# Side-chain changes in a nanobody against an anti-anti-sigma factor

The target was an anti-anti-sigma factor from Streptomycetaceae.

Target sequence: MTALPSPLLTVTAEEGPGWVRLRLTGDLDYDTSSELVARAMEQLAARPGLDELYLDCAGLEMCDSMGVSALLQVHRDTAARRVRLHVEEAPPFLDRIMRITGIDHLFARQEQKDRRPARGAGEEGPSDPHPSPTS

Starting nanobody, numbered sequentially rather than by an antibody scheme: QVQLVESGGGLVQAGDSLRLSCAASGLTSSLFAAGWFRQAPGREREFVASINVALNEKYGTDSVKGRFAISRDNAKNTMYLQMNSLKPEDTAVYYCAALFTDDSGGLSDYWGQGTQVTVSS

Here is the predicted structure of the unmutated complex.
Amino acid sequence: MTALPSPLLTVTAEEGPGWVRLRLTGDLDYDTSSELVARAMEQLAARPGLDELYLDCAGLEMCDSMGVSALLQVHRDTAARRVRLHVEEAPPFLDRIMRITGIDHLFARQEQKDRRPARGAGEEGPSDPHPSPTS
Amino acid sequence: QVQLVESGGGLVQAGDSLRLSCAASGLTSSLFAAGWFRQAPGREREFVASINVALNEKYGTDSVKGRFAISRDNAKNTMYLQMNSLKPEDTAVYYCAALFTDDSGGLSDYWGQGTQVTVSS
């Protein structure tokens, strides 16, 4: 029996009212970039009233120049349909790519309430600069 | 190891032009992307313009759109930022940055030391 080559990128969809999330696992590169673009376009075509498209990048392991082109194409396709495109859980390598290429502003990024340290319970370093004059 | 050196900064009047250069040396891997950033006193560093090398696509922040142009001379391994119609709010230290990838997909970023641009009114 023959085994087909495993896809280097897996894209799975989750949906809710007015939004779709595409979870990316694996490599976004020369060989796989067209799959991301096709899957995003499929969702946009199926849902003309979509408000938000989320790309969950937590499982993304690599992104080359063609991968960046795919992200930019998804941005163009969502913008043309007035759908807001979000990038979630970008790994450090993707953050570097987006920052240095300057494309970071094209994507709504994860809202920072989850990223902000609330309060360090075990570390007594400097805290809020506001003084508490009483107590 | 890759080194980036900026040049071309200086003191100019509002409305003037400058061309910044970013020369790369020590190339050991493939250039993925390169760009210009700037930092005004008391402000965070902000993106100005970039080029994705493999796709030859260029981006620029809105505040410089139509005034600044990024270009590249492959033979000299040099990137340029042409800055026209300069305004006092363009005053900043300008940094070039580059992202290189190796054959296995590893990424390294490099930054220059910066060049001062001062635009007087």

All structures and changes in binding described here were predicted by computation, and none was measured.

Round 1. Changing leucine 99 to phenylalanine in the binder's CDR3 gave a large predicted loss. Leu99 had rested against target Ile97 and Ile100, and the variant could not be placed reliably. Both side chains are hydrophobic, so the ring's size or shape probably suited this helical patch poorly.

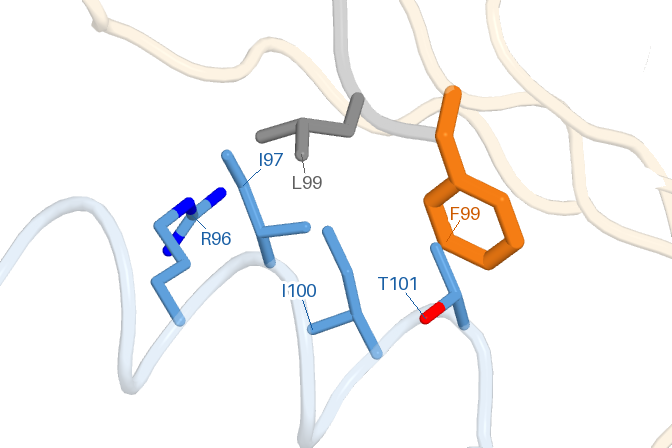
Leucine 99 to phenylalanine near target Ile97 and Ile100, with the old side chain gray, the new one orange and target residues blue. Only one of the repeated predictions is pictured each time, with dashes for its possible hydrogen bonds; the text goes by what most predictions agree on, which may be fewer bonds.

Round 2. Alanine 98 to valine and leucine 99 to tryptophan, both in CDR3, were together predicted to be severely damaging. Ala98 had only grazed target Ile100, whereas Leu99 had packed against Ile97 and Ile100. No dependable model of the complex emerged. Crowding at position 99 would fit round 1, although the valine may have contributed.

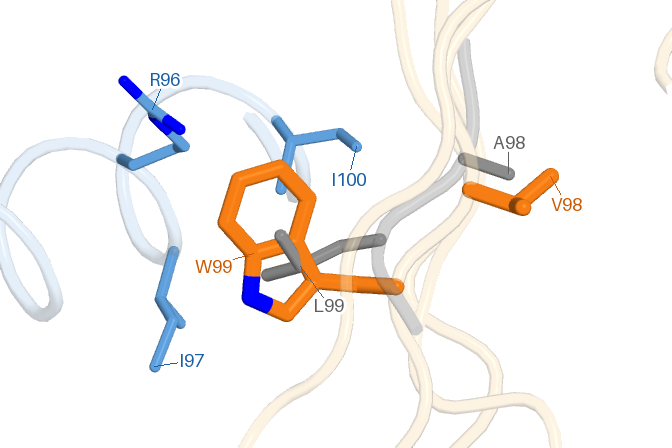
Alanine 98 to valine and leucine 99 to tryptophan, with target Arg96, Ile97 and Ile100.

Round 3. With phenylalanine 32 to arginine and alanine 33 to isoleucine in CDR1, predicted affinity fell. Phe32 had lain across target Asp64, Ser65 and Val68, and Ala33 against target Thr101. The new contacts were uncertain, so either the charge replacing the ring or the bulk beside it could have been responsible.

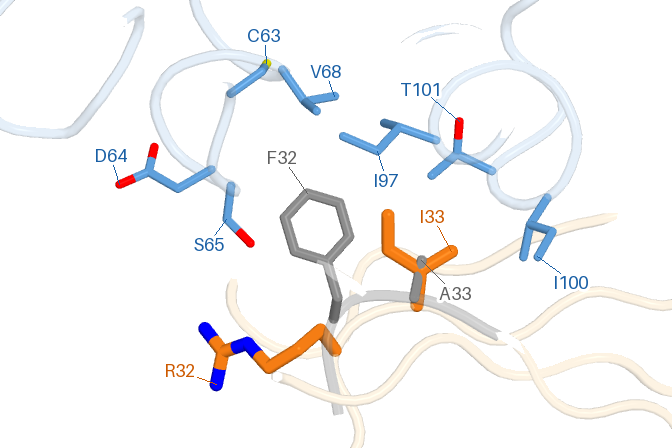
Phenylalanine 32 to arginine and alanine 33 to isoleucine, overlaid on the baseline pose near target Asp64, Ser65, Val68 and Thr101.

Round 4. Serine 50 to glycine in CDR2 brought a predicted loss. Ser50 had touched target Thr101 and hydrogen-bonded to its backbone. Glycine has no hydroxyl and makes the chain more flexible, either of which might explain why the variant had no well-defined placement.

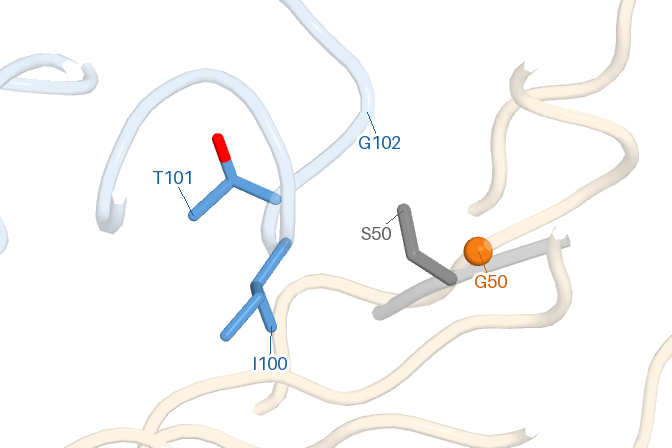
Serine 50 to glycine beside target Ile100, Thr101 and Gly102.

Round 5. Asparagine 52 to threonine in CDR2 was paired with leucine 99 to threonine, and predicted affinity fell. The binder shifted, and position 52 exchanged glancing contacts with target Ser65 and Val68 for equally faint ones with Leu72 and Ile103. Thr99 met target Thr101 in place of Ile97 and Ile100, and binder Phe32 left target Asp64. Binder Leu55 reached target Leu72, and binder Tyr59 reached target His105 and Leu106, but this apparently did not repay the lost packing.

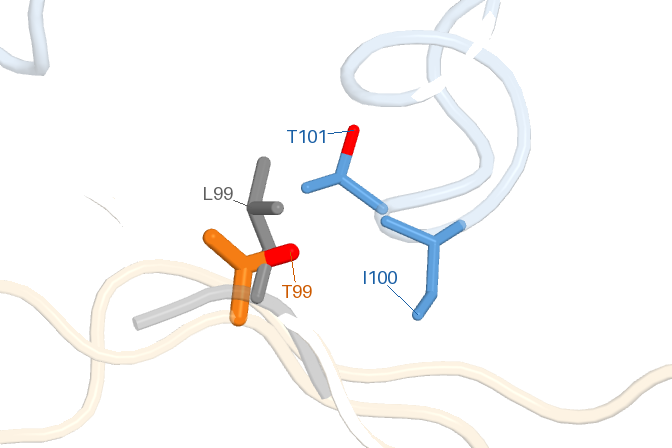
Leucine 99 to threonine near target Ile100 and Thr101, with the old binder overlaid on the new pose.

Round 6. Combining phenylalanine 32 to asparagine with asparagine 52 to tyrosine was predicted to be damaging. Both original residues had faced target Ser65 and Val68, Asn52 only loosely. The variant's position was unresolved, but a ring at 52 seemed not to compensate for removing the ring at 32. The starting design remained the baseline.

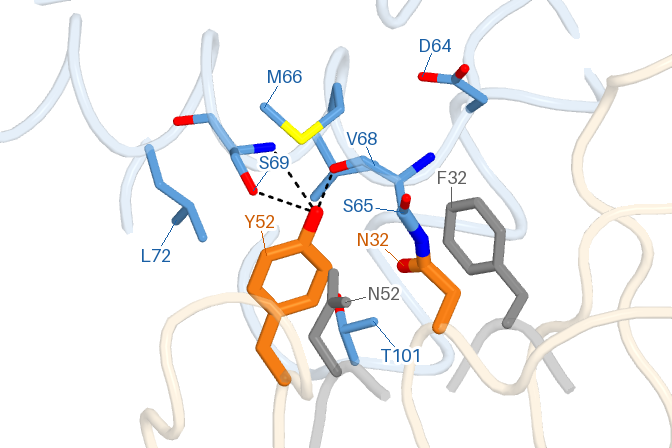
Phenylalanine 32 to asparagine and asparagine 52 to tyrosine, with target Asp64, Ser65, Val68 and Leu72.

Round 7. Glutamate 57 to threonine in CDR2 and glycine 106 to arginine in CDR3 produced a predicted gain, and both entered the baseline. Glu57 had brushed target Leu72 and Arg76, while Thr57 made no lasting contact. Arg106 lay against target Met62, where the glycine had offered no steady contact. As the binder shifted, its Tyr59 gained target His105 and its Leu107 gained target Asp64, while its Phe32 and Leu55 lost target Asp64 and Ser69, respectively. Arginine's long side chain may have added useful packing, but neither change was tested alone.

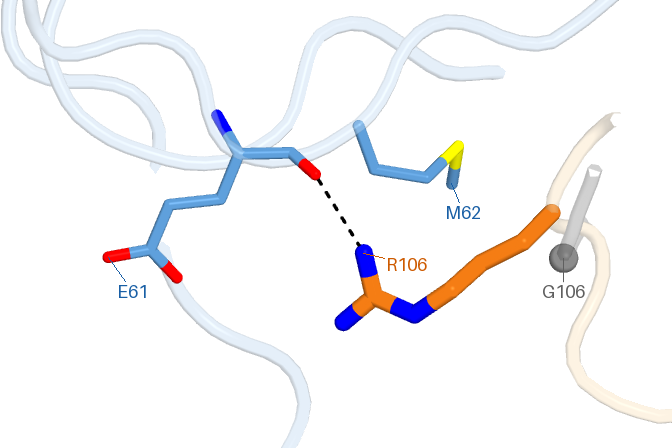
Glycine 106 to arginine near target Glu61 and Met62, with the old binder overlaid on the new pose.

Round 8. After alanine 33 to asparagine and leucine 99 to valine, predicted affinity fell sharply. Both positions kept their target partners, Thr101 for position 33 and Ile97 and Ile100 for position 99, although the binder moved and its Phe32 lost a baseline contact with target Thr101. These contacts did little to explain so large a loss.

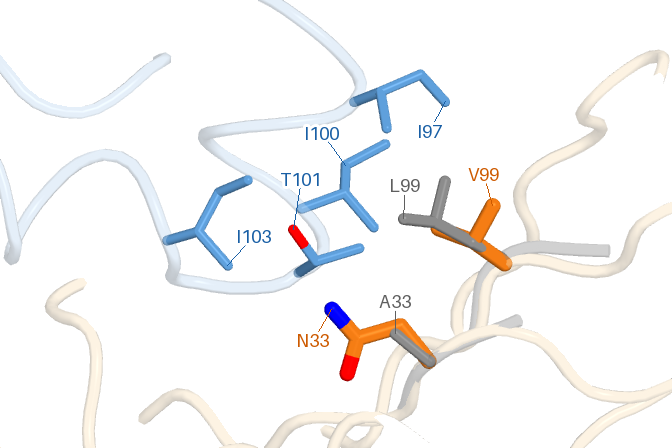
Alanine 33 to asparagine and leucine 99 to valine near target Ile97, Ile100 and Thr101, with the old binder overlaid on the new pose.

Round 9. Serine 30 to threonine in CDR1 and threonine 101 to valine in CDR3 were predicted to be advantageous and were carried forward. Position 30 had no persistent contact before or after, and binder Val101 made only a faint new one with target Ser65. Elsewhere, binder Ala33 gained target Ile100, and the backbone of binder Gly105 gained a hydrogen bond to target Ser65. The benefit may therefore have been indirect, through the way the loops settled.

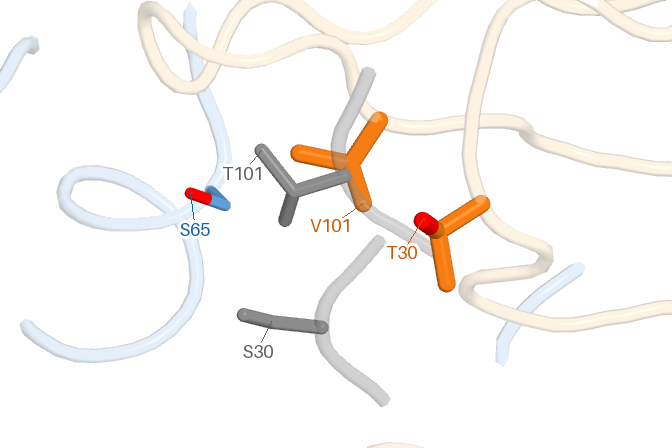
Serine 30 to threonine and threonine 101 to valine in the binder, with target Ser65.

Round 10. Asparagine 52 to serine was predicted to be tolerated, with essentially no change in binding, and the baseline kept Asn52. The asparagine had by now formed a hydrogen bond to the backbone of target Thr101, a residue the shorter serine scarcely reached. Binder Ser50 bonded to that backbone instead, perhaps compensating, while binder Gly105 lost a hydrogen bond to target Ser65.

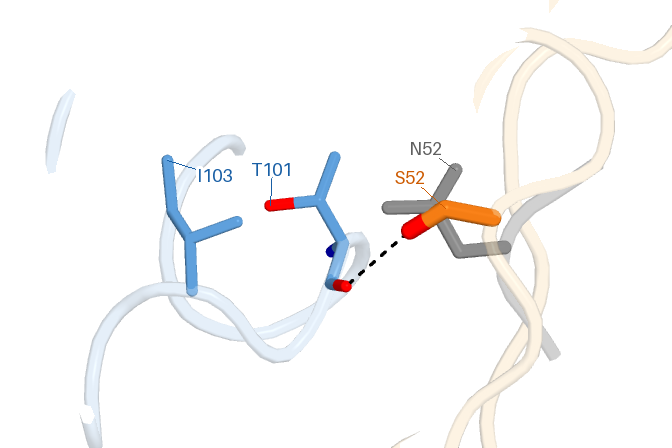
Asparagine 52 to serine beside target Thr101 and Ile103.

Round 11. Phenylalanine 32 to leucine, together with glycine 105 to leucine in CDR3, caused a large predicted loss. Phe32 had covered target Ser65, Val68 and Thr101, and Gly105 had hydrogen-bonded to Ser65, backbone to backbone. The variant could not be positioned with confidence. Leucine may have replaced the flat ring poorly at 32, or obstructed the close backbone approach at 105.

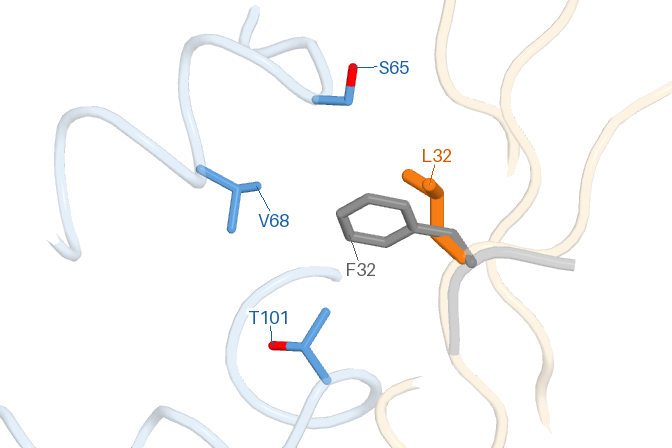
Phenylalanine 32 to leucine, overlaid on the baseline pose near target Ser65, Val68 and Thr101.

Round 12. When phenylalanine 32 to isoleucine accompanied alanine 97 to tryptophan in the framework, predicted affinity fell steeply. Binder Ala97 had sat against target Ile100, probably leaving little room for tryptophan. The ring facing target Ser65, Val68 and Thr101 was also gone, however, and no reliable structure helped to separate the effects.

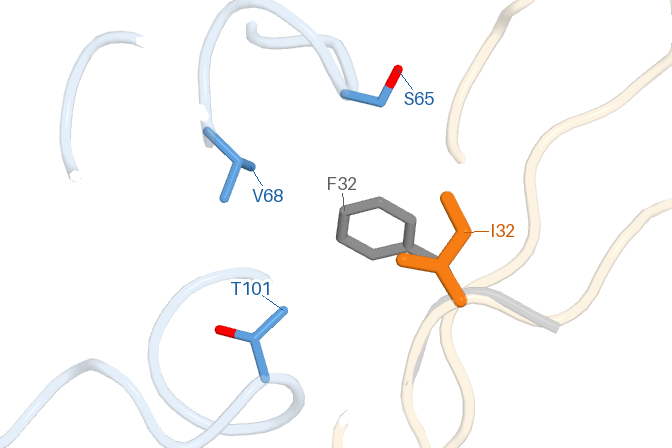
Phenylalanine 32 to isoleucine, overlaid on the baseline pose near target Ser65, Val68 and Thr101.

Round 13. Phenylalanine 32 to tyrosine gave a predicted gain and joined the baseline. Tyr32 kept the contacts with target Ser65 and Thr101 but gave up Val68. A more polar ring may have suited those hydroxyl-bearing neighbours, although no new hydrogen bond appeared to account for the gain.

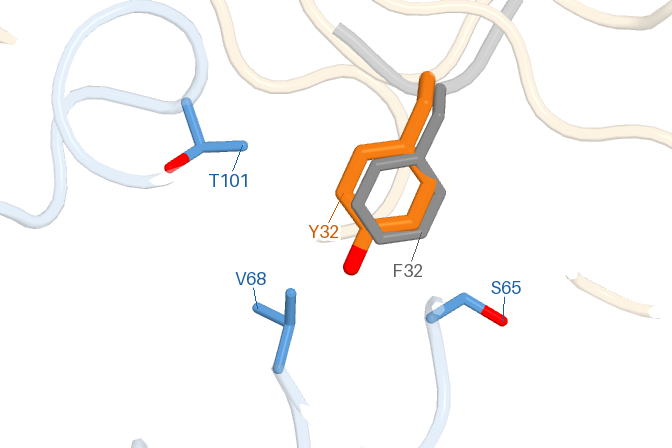
Phenylalanine 32 to tyrosine with target Ser65, Val68 and Thr101.

Round 14. Tyrosine 32 to proline was predicted to be highly damaging. It removed the aromatic ring lying on target Ser65 and Thr101 and left the binding geometry uncertain. Proline probably could not span that surface, and its constrained backbone may have distorted CDR1.

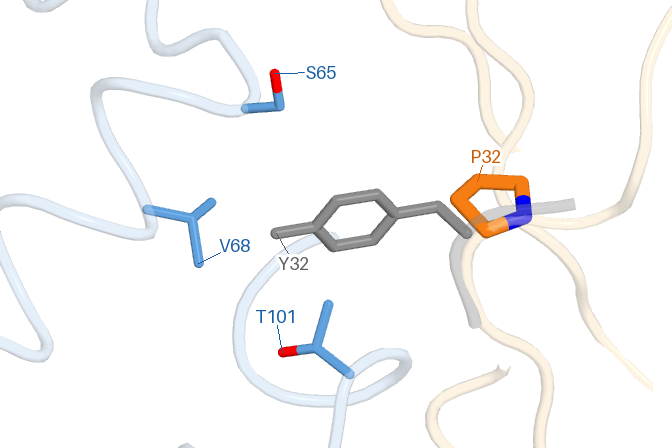
Tyrosine 32 to proline, overlaid on the baseline pose near target Ser65, Val68 and Thr101.

Round 15. Tyrosine 59 to phenylalanine in CDR2 and leucine 107 to alanine in CDR3 led to a large predicted loss. Tyr59 had leaned on target His105, and Leu107 on target Asp64, Ser65 and Ile97. The variant gave no trustworthy model. Shortening the leucine plausibly left a gap, but the missing tyrosine hydroxyl could also have mattered.

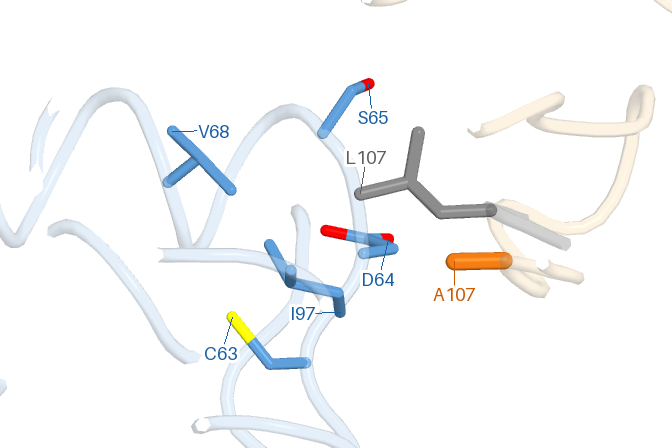
Leucine 107 to alanine, overlaid on the baseline pose near target Asp64, Ser65 and Ile97.

The best design was that of round 13, a large predicted gain over the start, with a confidently modelled interface. It carried serine 30 to threonine, phenylalanine 32 to tyrosine, glutamate 57 to threonine, threonine 101 to valine and glycine 106 to arginine.

Final sequence: QVQLVESGGGLVQAGDSLRLSCAASGLTSTLYAAGWFRQAPGREREFVASINVALNTKYGTDSVKGRFAISRDNAKNTMYLQMNSLKPEDTAVYYCAALFVDDSGRLSDYWGQGTQVTVSS

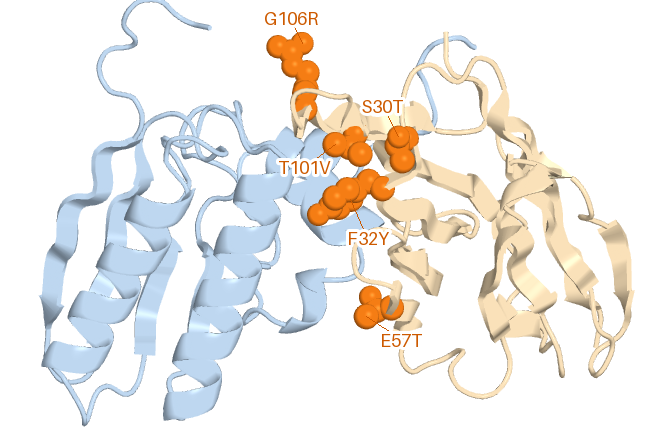
The final complex, with the target pale blue, the binder pale orange and side chains that differ from the start as orange spheres.

The predictions favored a closely fitted hydrophobic surface around target Ile97 and Ile100. Binder Leu99 and Leu107 met the former, while small Ala33 and Ala97 and aromatic Phe37 and Trp111 met the latter. They also favored an aromatic residue at binder position 32, preferably tyrosine, against target Ser65 and Thr101. Binder Ser50, Asn52 and Gly105 supplied hydrogen bonds to the target backbone at Gly102, Thr101 and Ser65, respectively, and serine was tolerated at 52. Binder Leu55 on target Leu72, binder Tyr59 on target His105 and a salt bridge from binder Asp109 to target Arg96 completed the interface.

Single changes argued for avoiding phenylalanine at binder position 99, glycine at 50 and proline at 32. Paired changes argued less certainly against other replacements of Leu99, other nonaromatic residues at 32, added bulk at 33, 97 or 105, and a shorter side chain at 107.